The target is a HAD family phosphatase from Corynebacterium.

Target sequence: MRVEELIGVSRGILFDFNGTLSNDEGLLEQAYDSALLQLGLTRLDPGEYAALLGRSDPDIAQAVLEHRGEGARINEFLSALADIYPAASISAGCLTPDSVAFVKWLLNNDKKVGIVTGTLRSMIEPVLAEYGLAEELNCLVTIEDVQAGKPDPEGFALGAQLLAVKAQEILVFEDSNAGLAAADSLGMRVVGIGGAIETPRLAAHYSTMDDLAAEVVALEGS

Starting binder: MDEEEEEEELRRYLLERLDAALARAAAEGNRRLERKLREMRAFAEEDWDIVAEEFRKKKPRGLAFTLSRLQNLYNLYAQRKRER

Computed backbone of the complex, before any changes:
Amino acid sequence: MRVEELIGVSRGILFDFNGTLSNDEGLLEQAYDSALLQLGLTRLDPGEYAALLGRSDPDIAQAVLEHRGEGARINEFLSALADIYPAASISAGCLTPDSVAFVKWLLNNDKKVGIVTGTLRSMIEPVLAEYGLAEELNCLVTIEDVQAGKPDPEGFALGAQLLAVKAQEILVFEDSNAGLAAADSLGMRVVGIGGAIETPRLAAHYSTMDDLAAEVVALEGS
Amino acid sequence: MDEEEEEEELRRYLLERLDAALARAAAEGNRRLERKLREMRAFAEEDWDIVAEEFRKKKPRGLAFTLSRLQNLYNLYAQRKRER
């Protein structure tokens, strides 16, 4: 099924952020590396970050610090990360113009739109503000808003509640199997982004958010 | 700073941020956003006790109260009000 048909039958849209709406796969890892160096700690070991993918940022940060015997410095580290990542994301253009335009198009076409992310508010809000999305979205659910991150459905359940839309009428965009499991357990349809997520349970799949956005925008322009 | 002073400071901060956001939305002609922000502003003004309680609940976690958290809180409040 094509994504425009899935959007047409949906009243609510919930986006994952990192790796989905934001094209930041390697940049976030680099931000962790930079935050470690800022604290005077050793760089990430080969494979260390990759082994932690799918966890929330607080969980990844804690694991990285505990590996170095520095678990008590979690607040210092997260503060450094929040200083580094948003500026790096904006400079690199991780939220592309096409992806931003797509979100705004959904909002202007009677969809309730939100984000459900495993990152911190301090990580994501400055990026959203740069592109005028911070006030326009109908909800923002960050890791601080839940007791358990993906694959637990709590975040997507809260997102559905905040949008006041039934799960069966929500379309989710996700790049991870953990996010898919969370949304699917609630009966939400999932569009997969990128190569790390593929399953018969996806409603559709696209290589990038930009490919999807370009398809939808081109049809509206006709 | 005692609890009452912190809450008054939060209230002032939130209203100032809402007024700034309203001015930007108005300058851009974004009527949907203007309506939403006016509703949020009225909520923060008229139902401050609800906002203050949420601030107290989240304070031990070290979380800063932001407009996005106010928006989430308003969305839940508006749902409950419509259900009555």

Every structure and binding outcome here is a computed estimate, untested by experiment.

## Step 1: L33E

In simulations of the complex, the L33E variant is predicted to bind far less favorably than the starting design, which remains our running best. Leu33, in the binder's second helix, rests against the target's Glu135 and Glu136. With glutamate there, the binder has no reliable placement. A likely reason is that we have put a negative charge beside acidic side chains while giving up nonpolar packing.

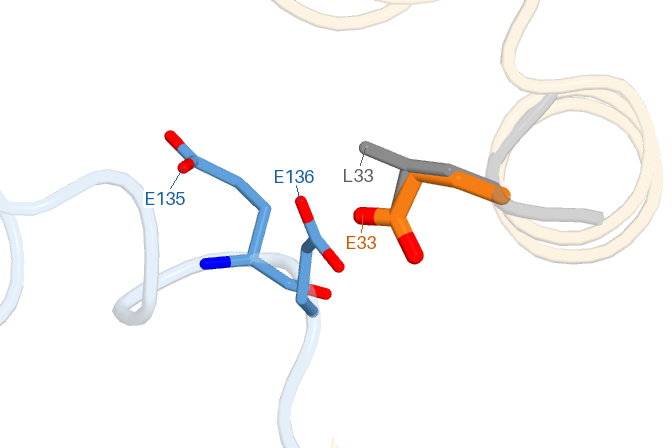
L33E is laid onto the earlier design's pose, with the old side chain in gray, the new one in orange and the target's Glu135 and Glu136 in blue. These views use one predicted model apiece and draw its polar contacts as dashes; the text goes by what most predictions agree on, which may be fewer bonds.

## Step 2: L76V

With the running best as the baseline, L76V sharply lowers predicted affinity. Leu76, in the binder's fourth helix, lies against the target's Gln161 and Leu162, and the variant finds no convincing fit. Valine is also hydrophobic, but it is shorter and less suited to a helix, so it may fail to reach that surface. We keep leucine.

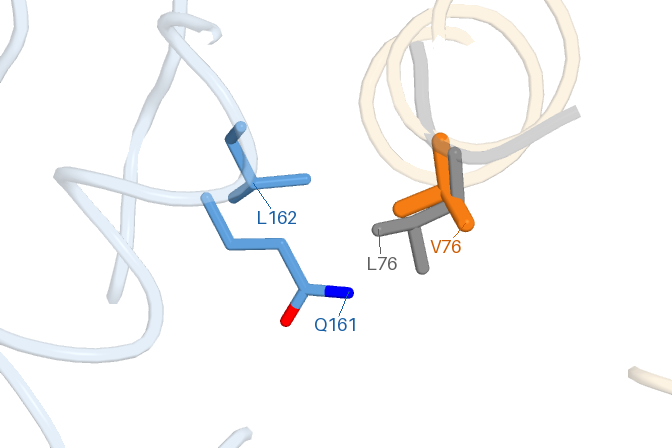
L76V is overlaid on the earlier pose, beside the target's Gln161 and Leu162.

## Step 3: R69D and L76R

Predicted affinity following R69D and L76R turns out much lower, and neither swap stays. In the fourth helix, binder Arg69 forms a salt bridge with target Asp145 and leans on target Arg121 despite their like charges. Aspartate could repel Asp145, while arginine at binder position 76 brings charge to a packing site. With no dependable structure for the complex, we cannot divide the blame.

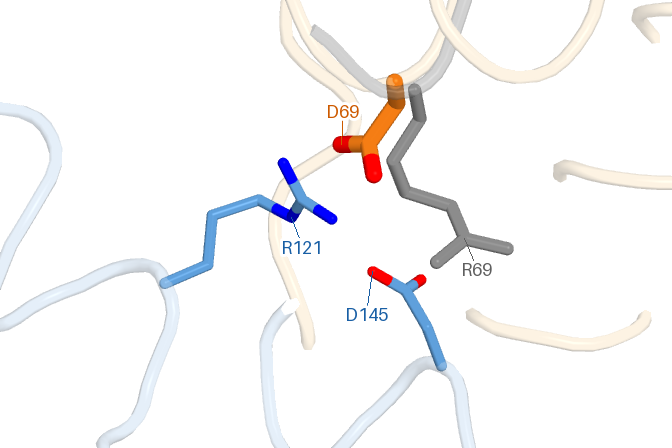
R69D is shown with the target's Arg121 and Asp145.

## Step 4: D2T

The D2T variant is a keeper, predicted to bind the target better. Position 2 sits in a loop at the start of the binder, where neither aspartate nor threonine holds a contact with the target. Elsewhere, binder Ala21 now settles against target Glu135, though the contacts don't tell us how the swap brings that about.

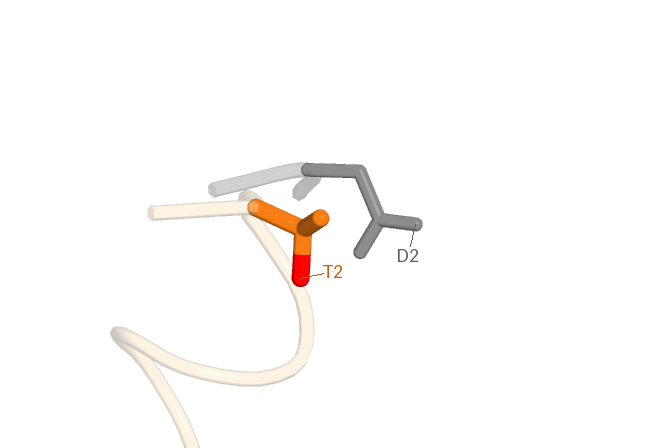
D2T is shown with no target residue close enough to draw.

## Step 5: R69H and Q79E

In this model, R69H and Q79E appear to leave the binder worse at binding, so the running best stands. Binder His69 hydrogen-bonds to the target's Arg121 and Asp145. Farther along the helix, position 79 trades a hydrogen bond to the backbone of target Gln161 for a salt bridge with target Lys112.

Other contacts shift too. Binder Lys58 gains a salt bridge with target Asp145, for example, while the binder's Asn30 and Leu33 let go of target Glu136. The losses may outweigh the gains, but we cannot single out either swap.

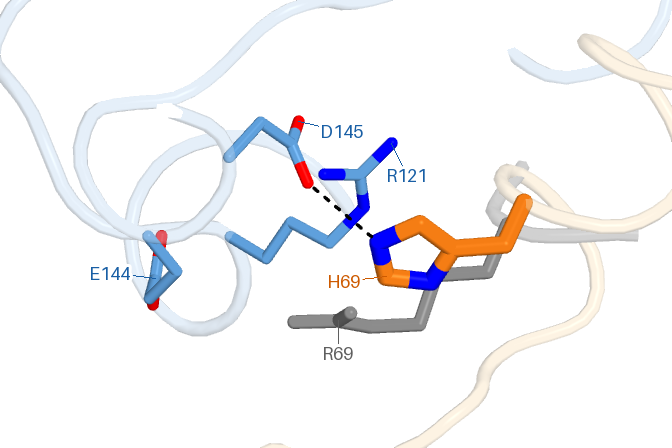
R69H appears beside the target's Arg121, Glu144 and Asp145.

## Step 6: Q71K and N72V

In simulations, the variant with Q71K and N72V is predicted to bind far less favorably than the running best, and we set it aside. The binder's Gln71 and Asn72, both in the fourth helix, hydrogen-bond to the target backbone at Leu137 and Leu140, respectively. Valine's side chain cannot form such a bond, and lysine replaces a neutral amide with a charge. Either could explain why no clear binding arrangement emerges.

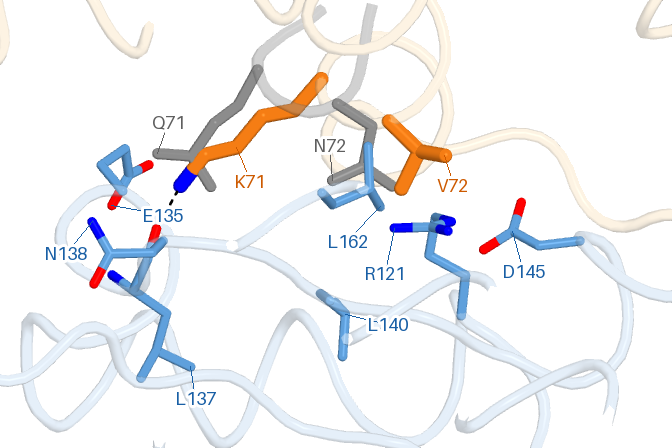
Q71K and N72V are shown among target residues including Leu137, Asn138, Leu140 and Leu162.

## Step 7: R24H and L33M

Against the running best, R24H with L33M greatly lowers computed affinity, so both are discarded. Arg24, in the binder's first helix, makes a salt bridge with target Glu135, which binder Leu33 also touches. Histidine is shorter and mostly neutral, so it probably gives up that bridge, and flexible methionine may pack differently from leucine. The variant's placement is too uncertain to check either idea.

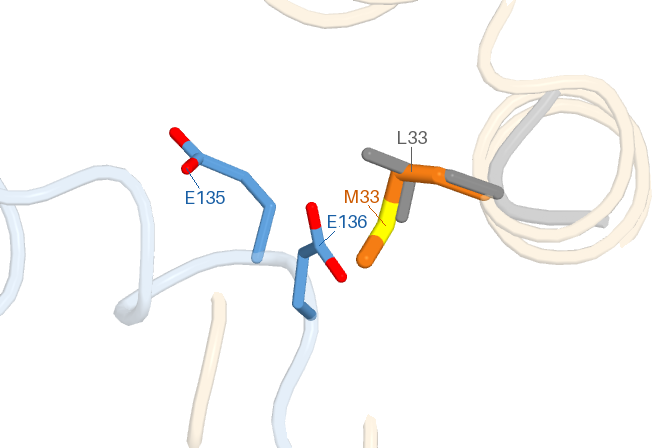
L33M is laid onto the earlier pose, next to the target's Glu135 and Glu136.

## Step 8: N72M

Modeled affinity following N72M turns out far lower, and asparagine stays. This time binder Asn72 changes alone, and that is enough to leave the complex poorly defined. Methionine could in principle still lie against target Leu162, but it lacks the amide that bonds to the backbone of target Leu140. That suggests the polar contact matters.

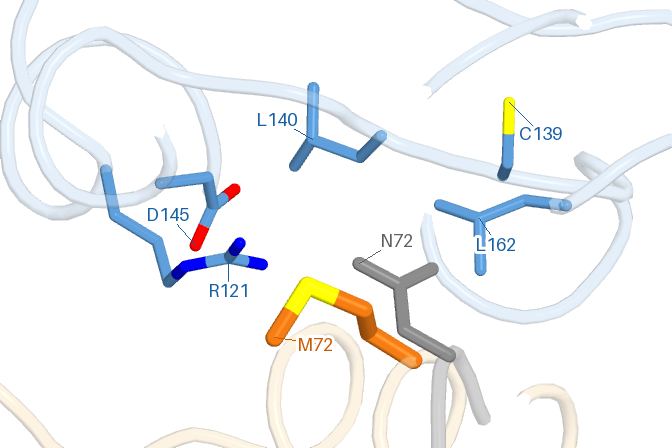
N72M is shown with target residues including Cys139, Leu140 and Leu162.

## Step 9: R32M and R82M

The variant with R32M and R82M is one to drop, as it is expected to bind much worse. Arg32, in the binder's second helix, has a salt bridge with target Glu136, whereas Arg82, in its fourth, only grazes target Ala164. Neither methionine keeps a lasting contact. The lost bridge is the natural suspect, although the paired swaps leave that unproven.

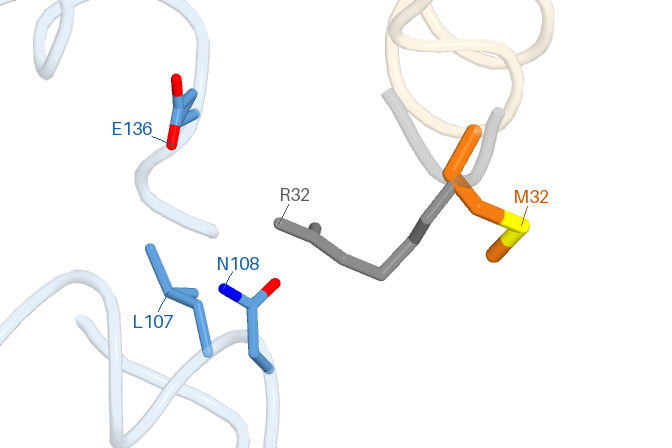
R32M appears with the target's Leu107, Asn108 and Glu136.

## Step 10: L33K and Q79E

In this model, L33K and Q79E appear to leave the binder far worse at binding, and we keep neither. You might expect lysine to suit the target's Glu135 and Glu136, yet the variant has no trustworthy fit. Perhaps binder position 33 needs leucine's nonpolar shape more than it needs a charge. But Q79E also puts the bond to target Gln161 at risk, so the cause stays open.

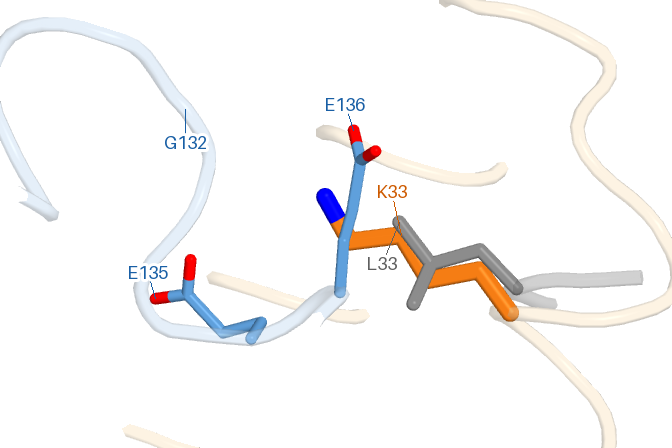
L33K is shown near the target's Gly132, Glu135 and Glu136.

## Step 11: K36R

In simulations of the complex, the K36R variant is predicted to bind more favorably, and it becomes the running best. From the binder's second helix, Lys36 hydrogen-bonds to the target backbone at Glu135, Glu136 and Leu137, and Arg36 keeps those same partners. Arginine's broad, positively charged guanidinium group may meet the backbone oxygens with better geometry.

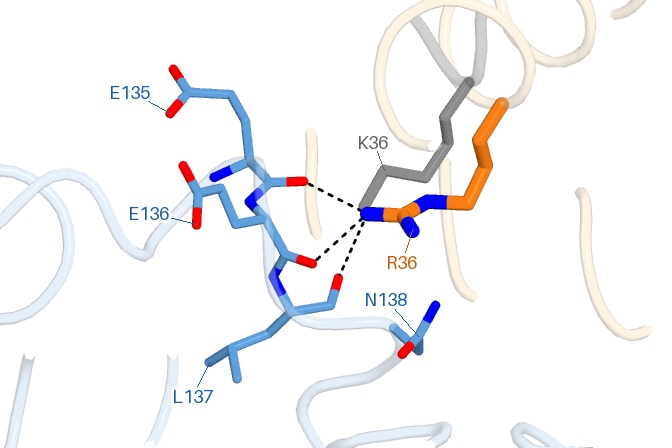
K36R is shown with the target's Glu135, Glu136, Leu137 and Asn138.

## Step 12: I50V and R69H

With the running best as the baseline, I50V and R69H raise predicted affinity, and both carry forward. Position 50, in the binder's third helix, has no stable target contact before or after. Binder His69 still rests on target Arg121, but a hydrogen bond replaces the pairing of like charges.

That relief may outweigh the loss of bonds from the binder's Arg32 and Gln71 to the target backbone. Still, R69H was also part of the losing pair in step 5, so we cannot credit it alone.

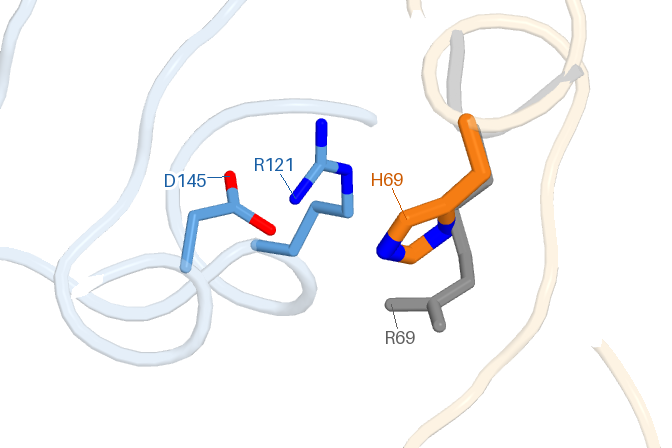
R69H appears beside the target's Arg121 and Asp145.

## Step 13: Y13R

Computed affinity following Y13R turns out essentially unchanged. Neither tyrosine nor arginine at this spot in the binder's first helix engages the target consistently, which may be why such different chemistry matters so little. The running best keeps Tyr13.

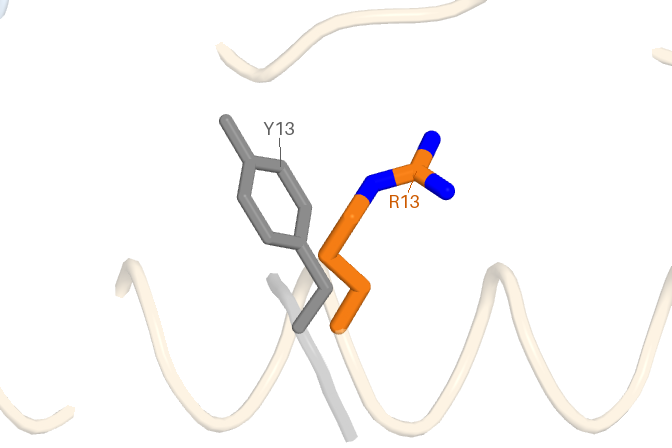
Y13R is shown without any target residue in drawing range.

## Step 14: N72L

We drop the N72L variant, which is predicted to bind far worse. Leucine is close to asparagine in size, but its side chain cannot hydrogen-bond to the backbone of target Leu140, and the binder has no well-defined position on the target. Together with valine and methionine, this suggests that hydrophobic packing cannot stand in for the amide of binder Asn72.

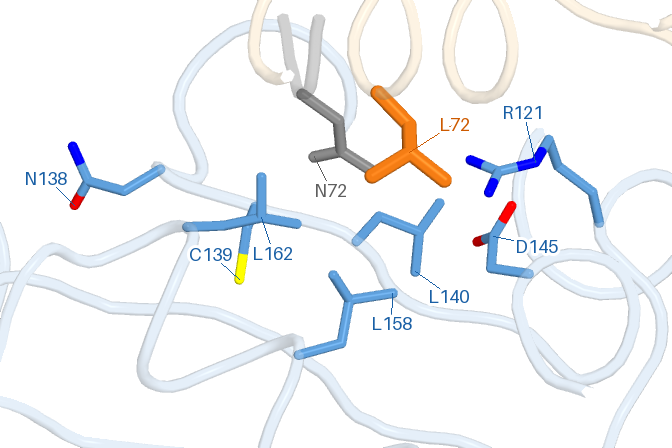
N72L sits among target residues including Cys139, Leu140, Leu158 and Leu162.

## Step 15: L37H

In this model, L37H appears to leave the binder worse at binding, so leucine remains. Leu37, in the binder's second helix, only brushes target Glu135. Histidine makes fuller contact there, but binder Arg32 loses the salt bridge it now has with target Asp110. A local gain may be costing a more useful interaction elsewhere.

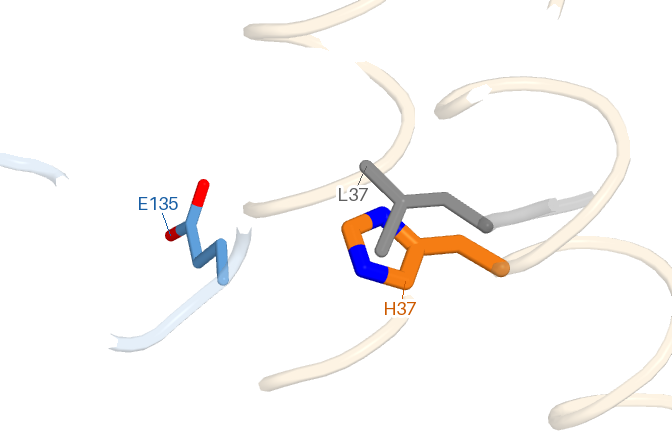
L37H is shown next to the target's Glu135.

## Step 16: L76Q

In simulations, the L76Q variant is predicted to bind much less favorably than the running best, and we leave it behind. Binder Leu76 nestles against the target's Gln161 and Leu162, while the variant cannot be placed with confidence. Glutamine has the reach that valine lacks, but like arginine it has a polar tip. This site seems to need both leucine's shape and its hydrophobicity.

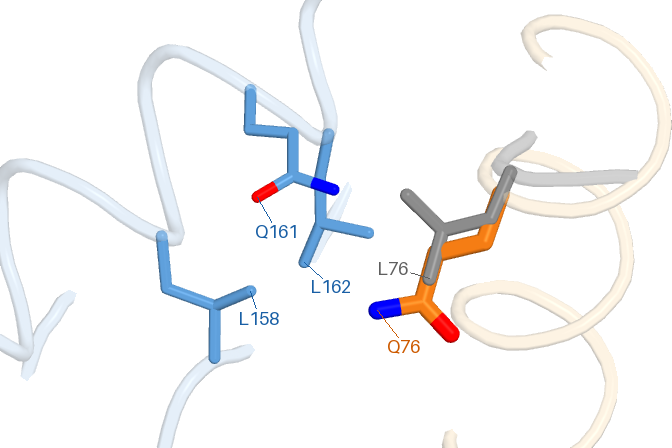
L76Q appears with the target's Leu158, Gln161 and Leu162.

## Step 17: R36Y

Relative to the running best, R36Y steeply lowers modeled affinity, and arginine stays. At this point binder Arg36 bonds to the target backbone at Glu136 and Leu137, and with tyrosine no reliable complex emerges. A rigid, neutral ring probably cannot reproduce what lysine and arginine both offer, a positive hydrogen-bond donor on a flexible arm.

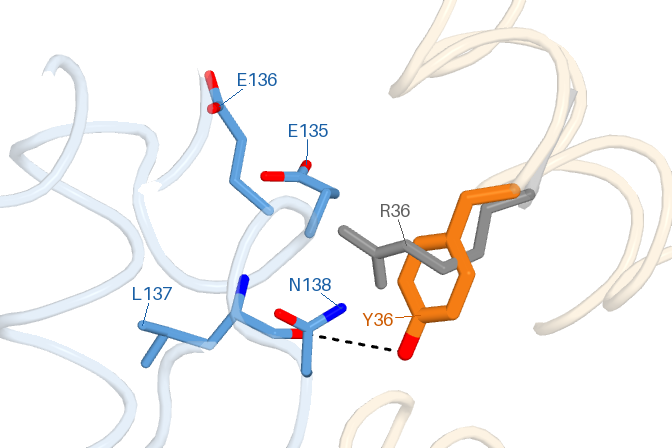
R36Y is shown with the target's Glu135, Glu136, Leu137 and Asn138.

## Step 18: E4R and K58L

Predicted affinity following E4R and K58L turns out higher, and we keep both. These positions lie in the binder's first and third helices, and neither holds a persistent target contact before or after. Binder Arg61 regains a hydrogen bond to the backbone of target Glu144, one it had in the starting design. The benefit may be indirect, and we cannot assign it to either swap.

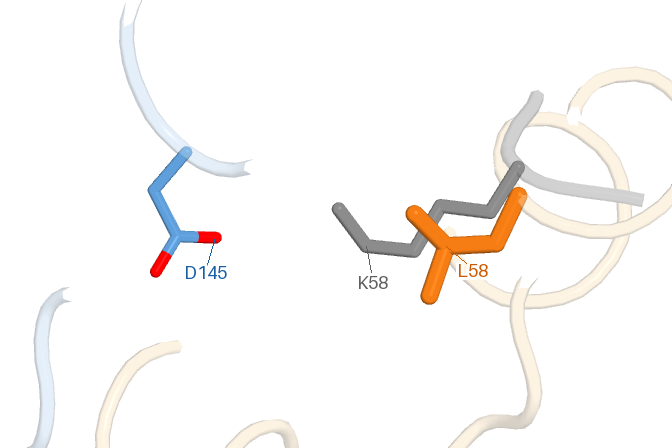
K58L is shown near the target's Asp145.

## What the predictions favor

The overall best carries D2T, E4R, K36R, I50V, K58L and R69H, and it is predicted to bind far better than the starting design.

Final binder: MTEREEEEELRRYLLERLDAALARAAAEGNRRLERRLREMRAFAEEDWDVVAEEFRKLKPRGLAFTLSHLQNLYNLYAQRKRER

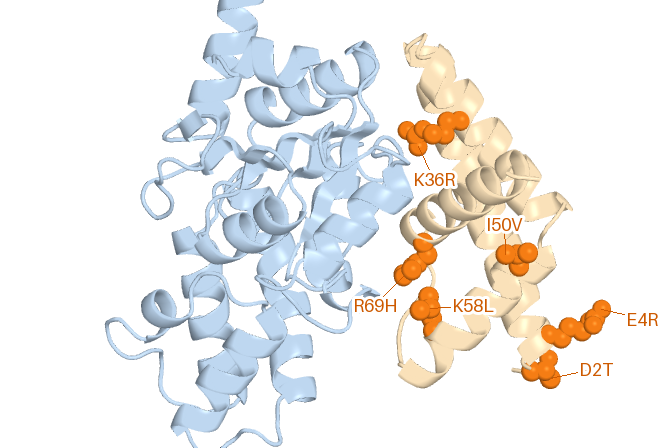
The whole final complex shows the target in pale blue and the binder in pale orange, with side chains that differ from the start as orange spheres.

So what does this target want? Around its acidic loop at Glu135 and Glu136, the predictions favor leucine at binder position 33, flanked by positive side chains. Binder Arg24 pairs with target Glu135, binder Arg32 pairs with target Asp110, and at binder position 36 arginine is preferred to lysine for gripping the loop's backbone.

Along the binder's fourth helix, they favor neutral amides that can bond to the target backbone, most clearly Asn72, with Asn75 and Gln79 making similar contacts. Binder Leu76 supplies packing against target Gln161 and Leu162. Histidine at binder position 69 is a plausible partner for target Arg121, though it is never tested alone. The binder's Arg61, Leu63, Thr66 and Ser68 extend the interface toward the target's Glu144 and Glu125, but no swap probes them.

The predictions argue against hydrophobic replacements for binder Asn72, shorter or polar ones for Leu76, glutamate at 33, tyrosine at 36 and histidine at 37. With less certainty, they discourage removing the charges at 24 and 32. They favor preserving the chemistry of these anchors and seeking gains through conservative swaps and positions outside the direct interface.